# Reading a nanobody interface on a RelE/ParE family toxin, one mutant at a time

The target is a type II toxin-antitoxin system RelE/ParE family toxin from Actinomycetes: MADVRFDSEPYVVYTELEKRVSSDLLAGIDDALDLLEEDPGDARVRRRSFRDGLWGIPVRDRIDDWLIVWEFHDTMPDAVVIRYLGTDPFA

The starting nanobody, numbered sequentially along the chain shown: EVQLVESGGGLVQPGGSLRLSCAASGFTFSDHVMSWVRQAPGKGLEWVSYIFAQSGRANYADSVKGRFTISRDNSKNTLYLQMNSLRAEDTASYYCARLTEDGLGYDVWGQGTLVTVSS

The predicted pose of the binder on its target:
């Protein structure tokens, strides 16, 4: 299992989502993060590629699609880092 | 008054276990990311772990991963740290701390509880 860590900006976004009234968006994000934690090699967490080793996970919302962008941690072999969490700028 | 009060520290042998508690009052505990931070004698502060407000998702310093478990009970306004397989290098004062909204610092601190791991 991988250790899922957050950059500062994705951290802020995640905490803001937690403050909202319960939503399908946060549930979808948590499902994606659980898959990433279980197996970073799973095709479902590698749906997009932005550069070598930088992966994207699309998460559907009612109106705007969201995107999780992650990569392996550069010094911790069992860790991954969430680099972006937000609306999908390529949709 | 915003307060964090730790308890559960003490003297334990290497390989032993302790469970720390942190009672929170004066703020909406369930809205805040909470953390444990420790300070070994004569050393600087070292982040140990944090836990998100609702999801229970947590992160750990590499030095404690697999041995320590952070948890919270939002109905009791209490943060916990289960410490297993304790080592001498875990000897420190352990502080309960509330992360700021941006996640870059801590704006409320407890008084700390001392954990001593010695044979």
């Amino acid at each position: 299992m991988a250790d899922v860590r957050f950059d500062s900006e994705p951290y802020v976004v995640y905490t803001e989502l937690e403050k909202r009234v319960s939503s399908d968006l946060l549930a979808g994000i948590d499902d994606a993060l659980d898959l990433l934690e279980e197996d970073p090699g799973d095709a479902r967490v590698r749906r997009r590629s932005f550069r070598d080793g930088l992966w994207g996970i699309p998460v559907r919302d009612r109106i705007d699609d969201w995107l999780i962008v992650w990569e392996f941690h550069d010094t911790m072999p069992d860790a991954v880092v969430i680099r972006y969490l937000g609306t999908d700028p390529f949709a | 008054e915003v307060q964090l009060v730790e308890s559960g520290g003490g003297l334990v042998q290497p390989g032993g276990s302790l469970r720390l508690s942190c009672a929170a009052s004066g703020f909406t505990f369930s809205d805040h990311v909470m953390s444990w931070v420790r300070q070994a004698p004569g050393k600087g502060l070292e982040w140990v772990s944090y836990i998100f407000a609702q999801s229970g998702r947590a992160n750990y310093a590499d030095s404690v991963k697999g041995r320590f478990t952070i948890s919270r009970d939002n109905s009791k306004n209490t943060l916990y740290l289960q410490m297993n397989s304790l080592r001498a290098e875990d000897t420190a004062s352990y502080y309960c701390a509330r992360l700021t909204e941006d996640g870059l610092g801590y704006d409320v601190w407890g008084q700390g509880t001392l954990v001593t791991v010695s044979s």

Every structure and every binding effect described here is a computer prediction; none has been measured in a laboratory.

## The middle of CDR2

What happens when two CDR2 residues change together, F52->Y / S55->I?

Result: the mutant is predicted to be strongly deleterious, far below the starting design. F52 packs on the target's F6, Y11, Y14 and T15, while S55 hydrogen-bonds to Y14 and E18. The model places neither replacement with confidence. One likely reason is that isoleucine cannot make the side-chain hydrogen bonds serine offers, but the pair was changed together, so the blame cannot be divided. The starting design remains the running best.

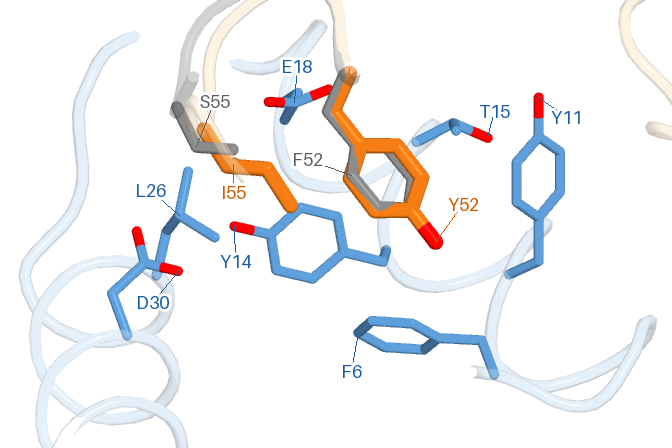
F52->Y / S55->I, laid onto the earlier design's pose, with target residues F6, Y11, Y14, T15, E18, L26 and D30; old side chains are gray, new ones orange and the target's residues blue. In every panel, a dashed line is a polar contact in that particular model; a bond that most other predictions lack is treated as absent in the text.

## CDR1 and CDR3 around Y11

Can the surroundings of the target's Y11 turn more polar, with V33->T in CDR1 and T100->D in CDR3?

Result: this mutant is less likely to bind than the running best, by the model. V33 packs on Y11, and T100 only grazes it. Neither new side chain settles into a reliable position. Threonine is more polar than valine and aspartate carries a charge, so both probably suit the face of an aromatic ring less well. The running best is unchanged.

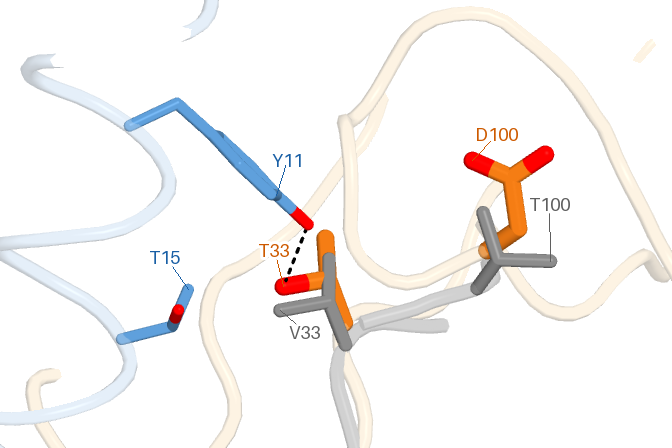
V33->T / T100->D near target residues Y11 and T15.

## The tip of CDR2, beside E18

Q54 sits at the tip of CDR2. Does the shorter Q54->N do the same job?

Result: the replacement is predicted to impair binding. Q54 packs on the target's E18 and also hydrogen-bonds to it through its own backbone. N54 keeps the backbone bond but loses the packing, perhaps because its side chain is shorter. The binder's R57 gains a hydrogen bond to the backbone of the target's D30, which evidently does not make up the difference. Q54 stays.

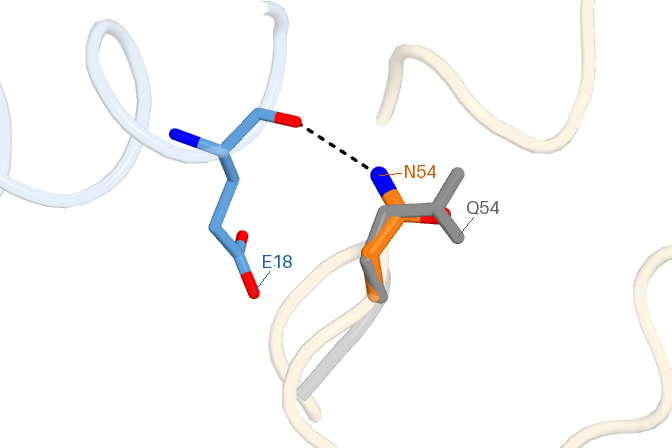
Q54->N near target residue E18.

Next door, what does a long, positively charged side chain do in S55->K?

Result: predicted to be neutral, about level with the running best. S55 hydrogen-bonds to the target's Y14 and E18 and packs on Y14. K55 gives up those side-chain contacts, keeps its backbone bond to E18, and reaches L26 and D30 instead. The likely reading is an even trade: polar contacts lost on one side, and a lysine placed near an acidic residue on the other. The replacement is not carried forward.

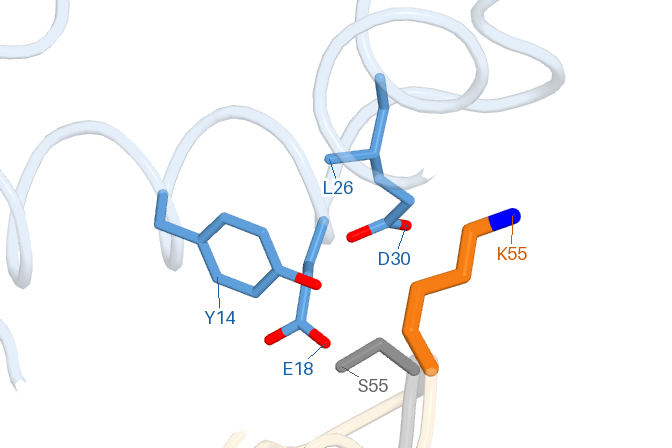
S55->K near target residues Y14, E18, L26 and D30.

## Y11 again, the CDR2 tip, and the CDR3 glycine

Can the area around Y11 take a charge in CDR1 and lose an aromatic ring in CDR2, as in V33->K / Y50->I?

Result: the mutant scores far below the running best. V33 packs on the target's Y11, and Y50 lightly touches F6 and Y11. Neither K33 nor I50 gets a dependable placement. A charged lysine in place of a nonpolar valine is a plausible cause, though the double change does not isolate it. Both original residues stay.

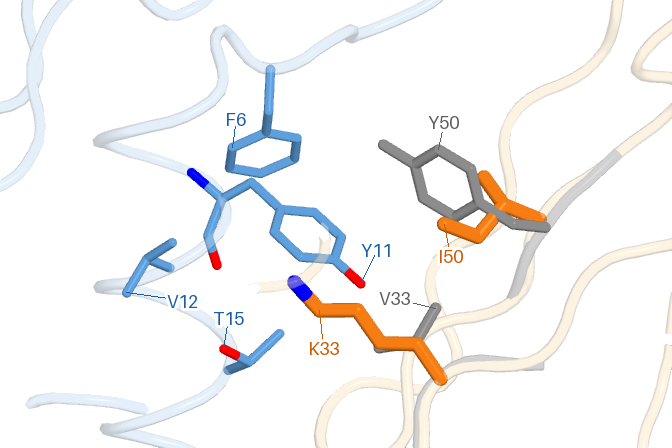
V33->K / Y50->I, laid onto the earlier design's pose, with target residues F6, Y11, V12 and T15.

Back at the CDR2 tip, does a positive charge facing the target's E18 help, as in Q54->K?

Result: there is essentially no predicted change. K54 keeps both the packing on E18 and the backbone bond to it, and its side chain adds a hydrogen bond to E18's backbone. Meanwhile the binder's R57 stops packing on F6 but bonds to the backbone of D30. Lysine's length and charge appear compatible with this spot without offering a clear advantage. Q54 remains in the running best.

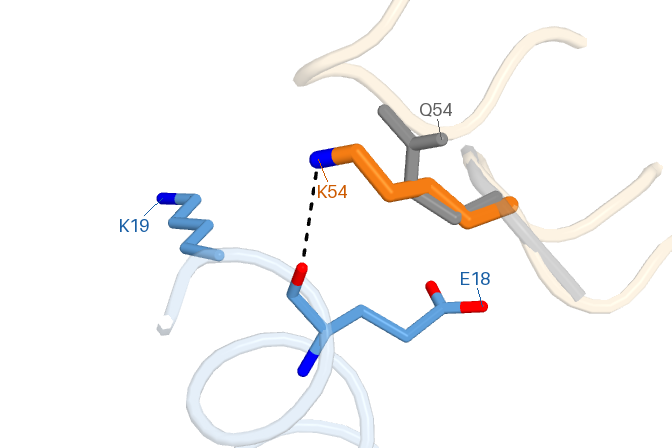
Q54->K near target residues E18 and K19.

G103 lies in CDR3, close to Y11 but hardly in contact with it. Is there room for a large hydrophobic side chain, G103->L?

Result: predicted to be strongly deleterious. The model cannot place L103 confidently. Glycine has no side chain beyond a hydrogen, so the added bulk may not fit here, even though leucine is hydrophobic and an aromatic residue is nearby. The glycine stays.

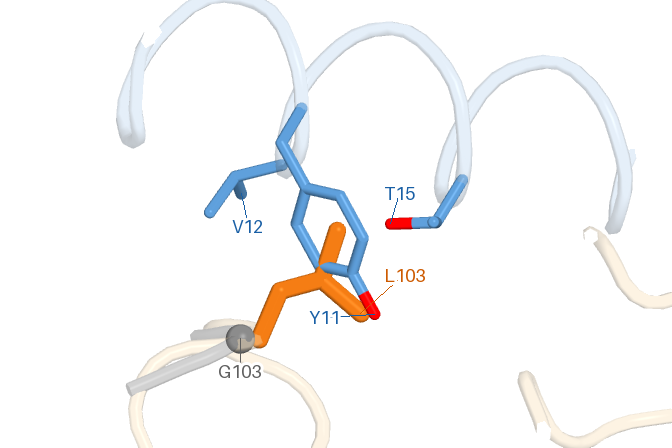
G103->L, laid onto the earlier design's pose, with target residues Y11, V12 and T15.

## The CDR1 edge, near K19

D31 sits in CDR1, just within reach of the target's K19. What if this small acid becomes a large aromatic, D31->W?

Result: the mutant is predicted to improve binding, and it becomes the running best. The contacts do not explain why. W31 touches K19 as lightly as D31 did, although an opposite charge has been given up. R57 gains a hydrogen bond to the backbone of D30 and loses its packing on F6, but the same shift accompanied the neutral Q54->K, so it is a weak explanation. W31 is carried forward.

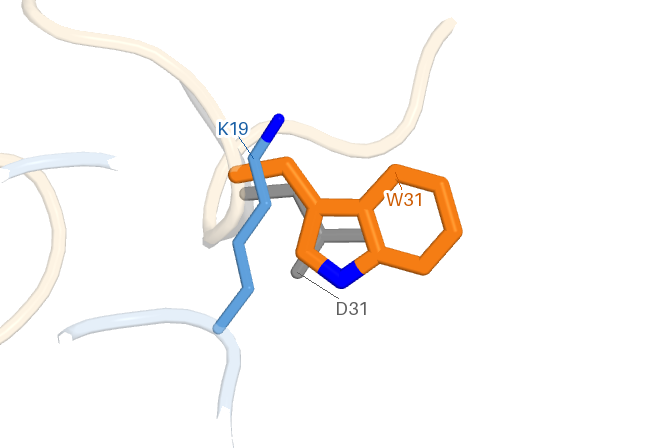
D31->W near target residue K19.

## CDR2 with W31 in place

With W31 present, does Q54->N behave any differently?

Result: it is again less likely to bind than the running best, by the model. As before, N54 holds its backbone bond to the target's E18 but no longer packs on that residue. The framework residue W47 also loses its packing on R5. The shorter side chain's weaker cover of E18 remains the simplest inference. Q54 is kept.

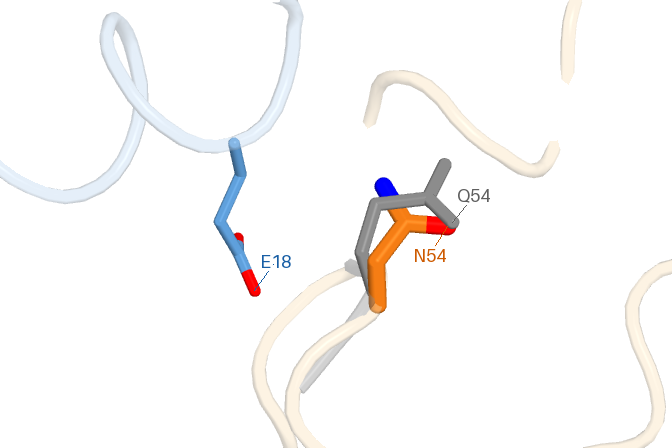
Q54->N near target residue E18.

How does the centre respond to three simultaneous replacements, Y50->P / F52->H in CDR2 and T100->I in CDR3?

Result: the mutant scores far below the running best. F52 packs on the target's F6, Y11, Y14 and T15, while Y50 and T100 make only light contacts. None of the three new side chains has a trustworthy position. Histidine is smaller and more polar than phenylalanine, which probably suits this largely aromatic surface less, but proline and isoleucine could share the blame. Nothing is carried forward.

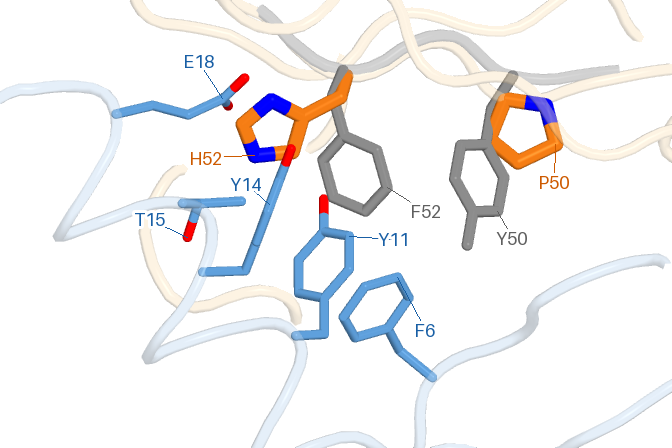
Y50->P / F52->H, laid onto the earlier design's pose, with target residues F6, Y11, Y14, T15 and E18.

Does W31 alter the outcome of Q54->K?

Result: predicted to be neutral once more. K54 packs on the target's E18, keeps its backbone bond to that residue and adds a side-chain hydrogen bond to E18's backbone. W47 loses its packing on R5, just as it did in the weaker Q54->N mutant, so that loss alone does not decide the outcome. The longer side chain keeps its cover of E18, which may be why nothing is lost. The running best still carries Q54.

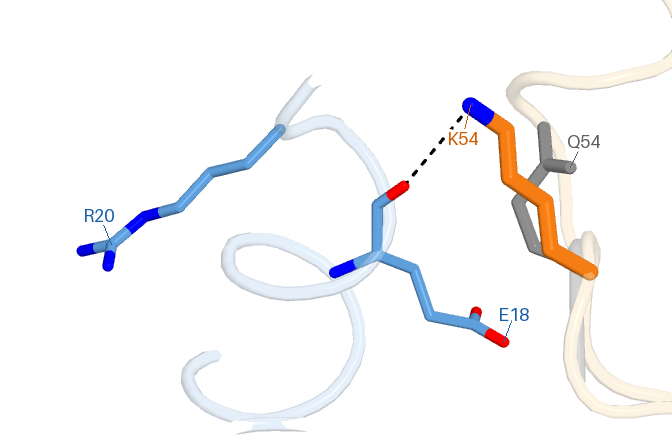
Q54->K near target residues E18 and R20.

What if three neighbours at the CDR2 tip change at once, A53->G / Q54->N / S55->K?

Result: this mutant is more likely to bind than the running best, by the model, and replaces it. G53 loses A53's backbone bond to the target's E18, but here N54 both packs on E18 and keeps its backbone bond. K55 forgoes S55's side-chain bonds to Y14 and E18, packs on D30 and forms a salt bridge with D34. W31 now packs on K19 and F52 on E18, while R57 drops its salt bridge with E37. Lysine's positive charge plausibly suits this acidic patch. Still, K55 alone was neutral and N54 alone was worse, so the gain belongs to the combination. All three are carried forward.

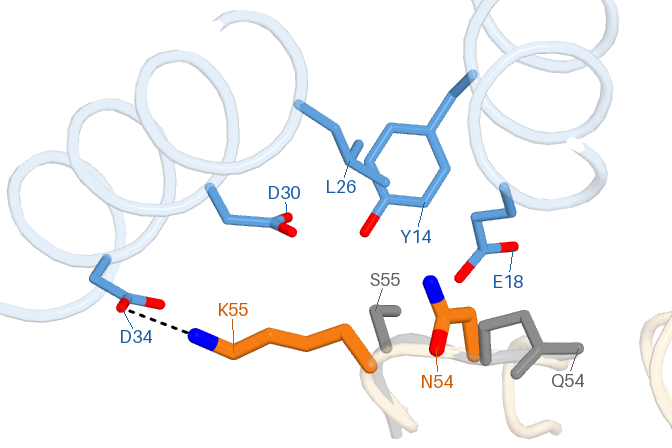
Q54->N / S55->K near target residues Y14, E18, L26, D30 and D34.

## CDR3 over Y11 and E16

In CDR3, what follows when a hydrophobic residue becomes acidic and its neighbouring acid gets shorter, L99->D / E101->D?

Result: the pair is predicted to impair binding. L99 packs on the target's Y11, and D99 barely reaches it. E101 sits uncomfortably near the like-charged E16, whereas D101 lightly touches Y11, V12 and T15. D102 also loses its backbone bond to S8. Swapping a nonpolar side chain for a charged one beside Y11 is the likeliest cost, though the two changes are not separated. L99 and E101 stay.

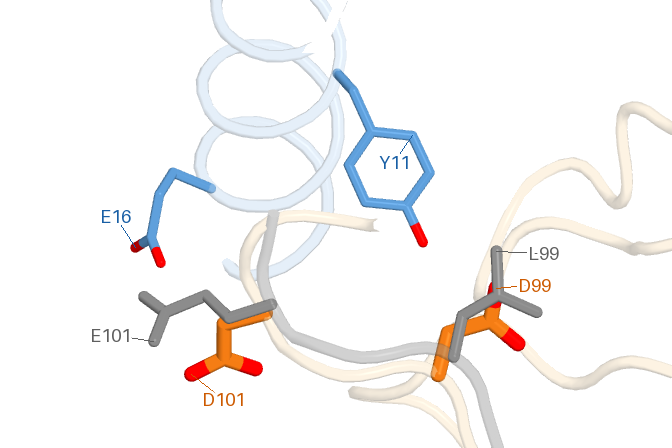
L99->D / E101->D near target residues Y11 and E16.

Would reversing the charge opposite E16 help, when E101->R is joined by V33->A in CDR1?

Result: the mutant is predicted to be strongly deleterious. On paper it looks attractive: R101 forms a salt bridge with the target's E16 where E101 faced a like charge, A33 still packs on Y11, and N54 gains a side-chain hydrogen bond to the backbone of E18. These contacts do not explain the poor outcome. Alanine is smaller than valine and may cover Y11 less fully, but that is only a possibility. Neither replacement is kept.

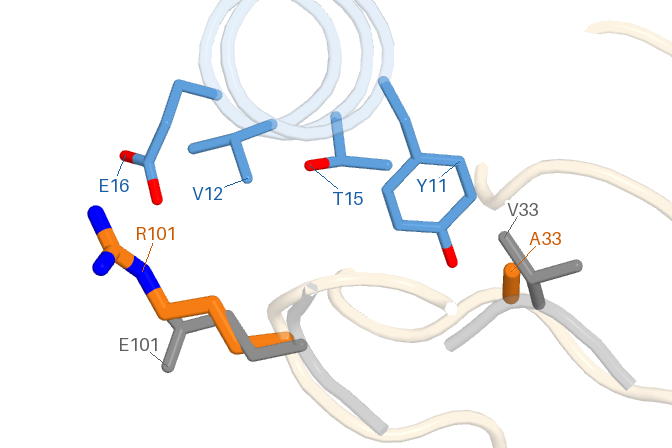
V33->A / E101->R near target residues Y11, V12, T15 and E16.

## The D3 to R5 strand

N59, at the far end of CDR2, hydrogen-bonds through its side chain to the backbone of the target's V4. Can a hydrophobic side chain take over, N59->L?

Result: the replacement makes no clear predicted difference. L59 gives up the hydrogen bond and packs on V4 and R5. W47 loses its packing on R5, and K55 its backbone bond to E18. Nonpolar contact probably compensates for the lost polar one. N59 stays for now.

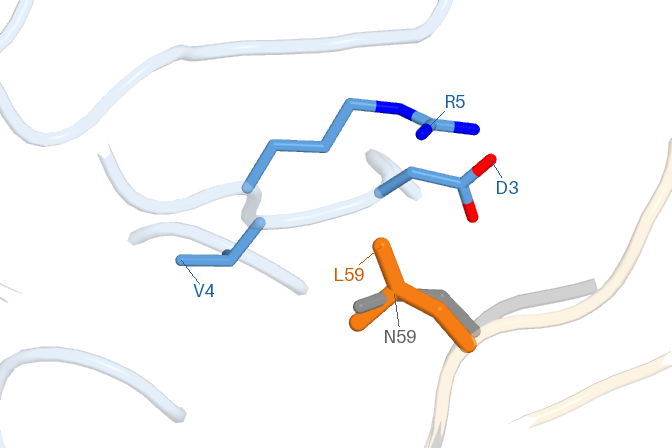
N59->L near target residues D3, V4 and R5.

Does the picture change when the neighbouring residue is replaced too, A58->S / N59->L?

Result: the double mutant scores above the running best and takes its place. L59 packs on the target's D3 and R5, in place of N59's hydrogen bond to V4. The losses at W47 and K55 are the same as with N59->L alone. S58, like A58, has no steady contact with the target, so the contacts do not show why the pair does better. L59 alone was neutral, and S58 was never tried alone. Both are carried forward.

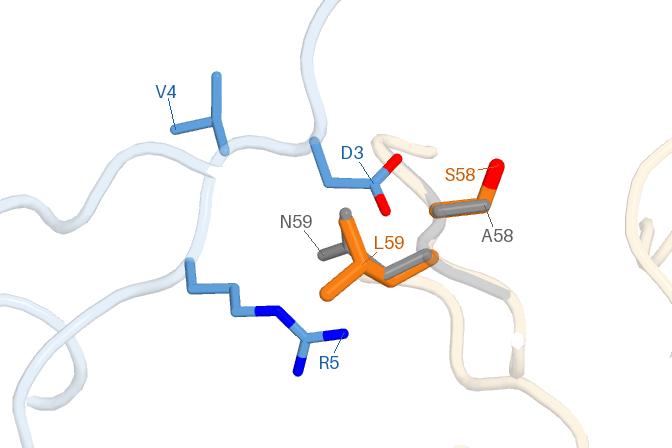
A58->S / N59->L near target residues D3, V4 and R5.

## The aromatic centre

Can the centre accept two other aromatic side chains, F52->Y in CDR2 and L99->F in CDR3?

Result: the mutant is far less likely to bind than the running best, by the model. F52 packs on the target's F6, Y11, Y14, T15 and E18, and L99 packs on Y11. Neither Y52 nor F99 is placed with confidence. Tyrosine's added polar group and phenylalanine's different size may both fit poorly, but they were not tested apart. The running best stands.

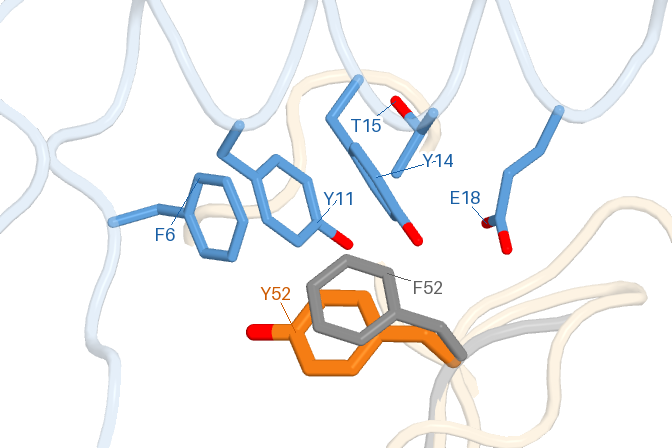
F52->Y, laid onto the earlier design's pose, with target residues F6, Y11, Y14, T15 and E18.

## What this target wants from a binder

The best design overall carries D31->W, A53->G, Q54->N, S55->K, A58->S and N59->L: EVQLVESGGGLVQPGGSLRLSCAASGFTFSWHVMSWVRQAPGKGLEWVSYIFGNKGRSLYADSVKGRFTISRDNSKNTLYLQMNSLRAEDTASYYCARLTEDGLGYDVWGQGTLVTVSS

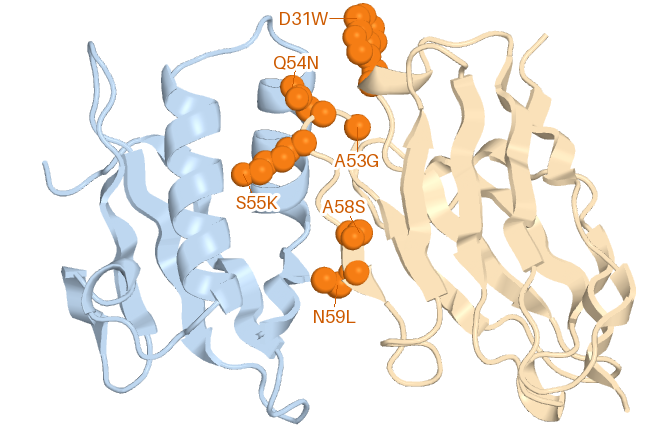
The whole final complex, with the target pale blue, the binder pale orange, and the side chains that differ from the start shown as orange spheres.

It is predicted to bind far better than the starting design, and its modelled interface is held with moderate confidence.

The predictions favor a nonpolar centre over the target's Y11: V33, F52 and L99. Every mutant that altered one of these scored worse, even with a conservative swap such as F52->Y, although each also carried a second change. G103 is best left alone, since adding leucine there was strongly unfavorable by itself.

At the CDR2 tip, the predictions favor side chains that keep their cover of E18 and a positive charge facing the acidic D30 and D34. K55 and R57 both form salt bridges there in the final model. Context matters: N54 looked poor beside A53 and S55, yet belongs to the better trio with G53 and K55.

Along the strand, position 59 accepts either a polar or a nonpolar side chain, and L59 is favored when paired with S58. The framework residue K65 forms a salt bridge with D3. At the CDR1 edge, W31 is favored, for reasons the contacts leave open.

In CDR3, E101 seems worth keeping: it lies near the like-charged E16, but it also pairs with K19 in the final model. The broader caution is that a new salt bridge, such as R101 with E16, does not guarantee a better prediction. The safer course is to protect the nonpolar centre first, then tune charge around it.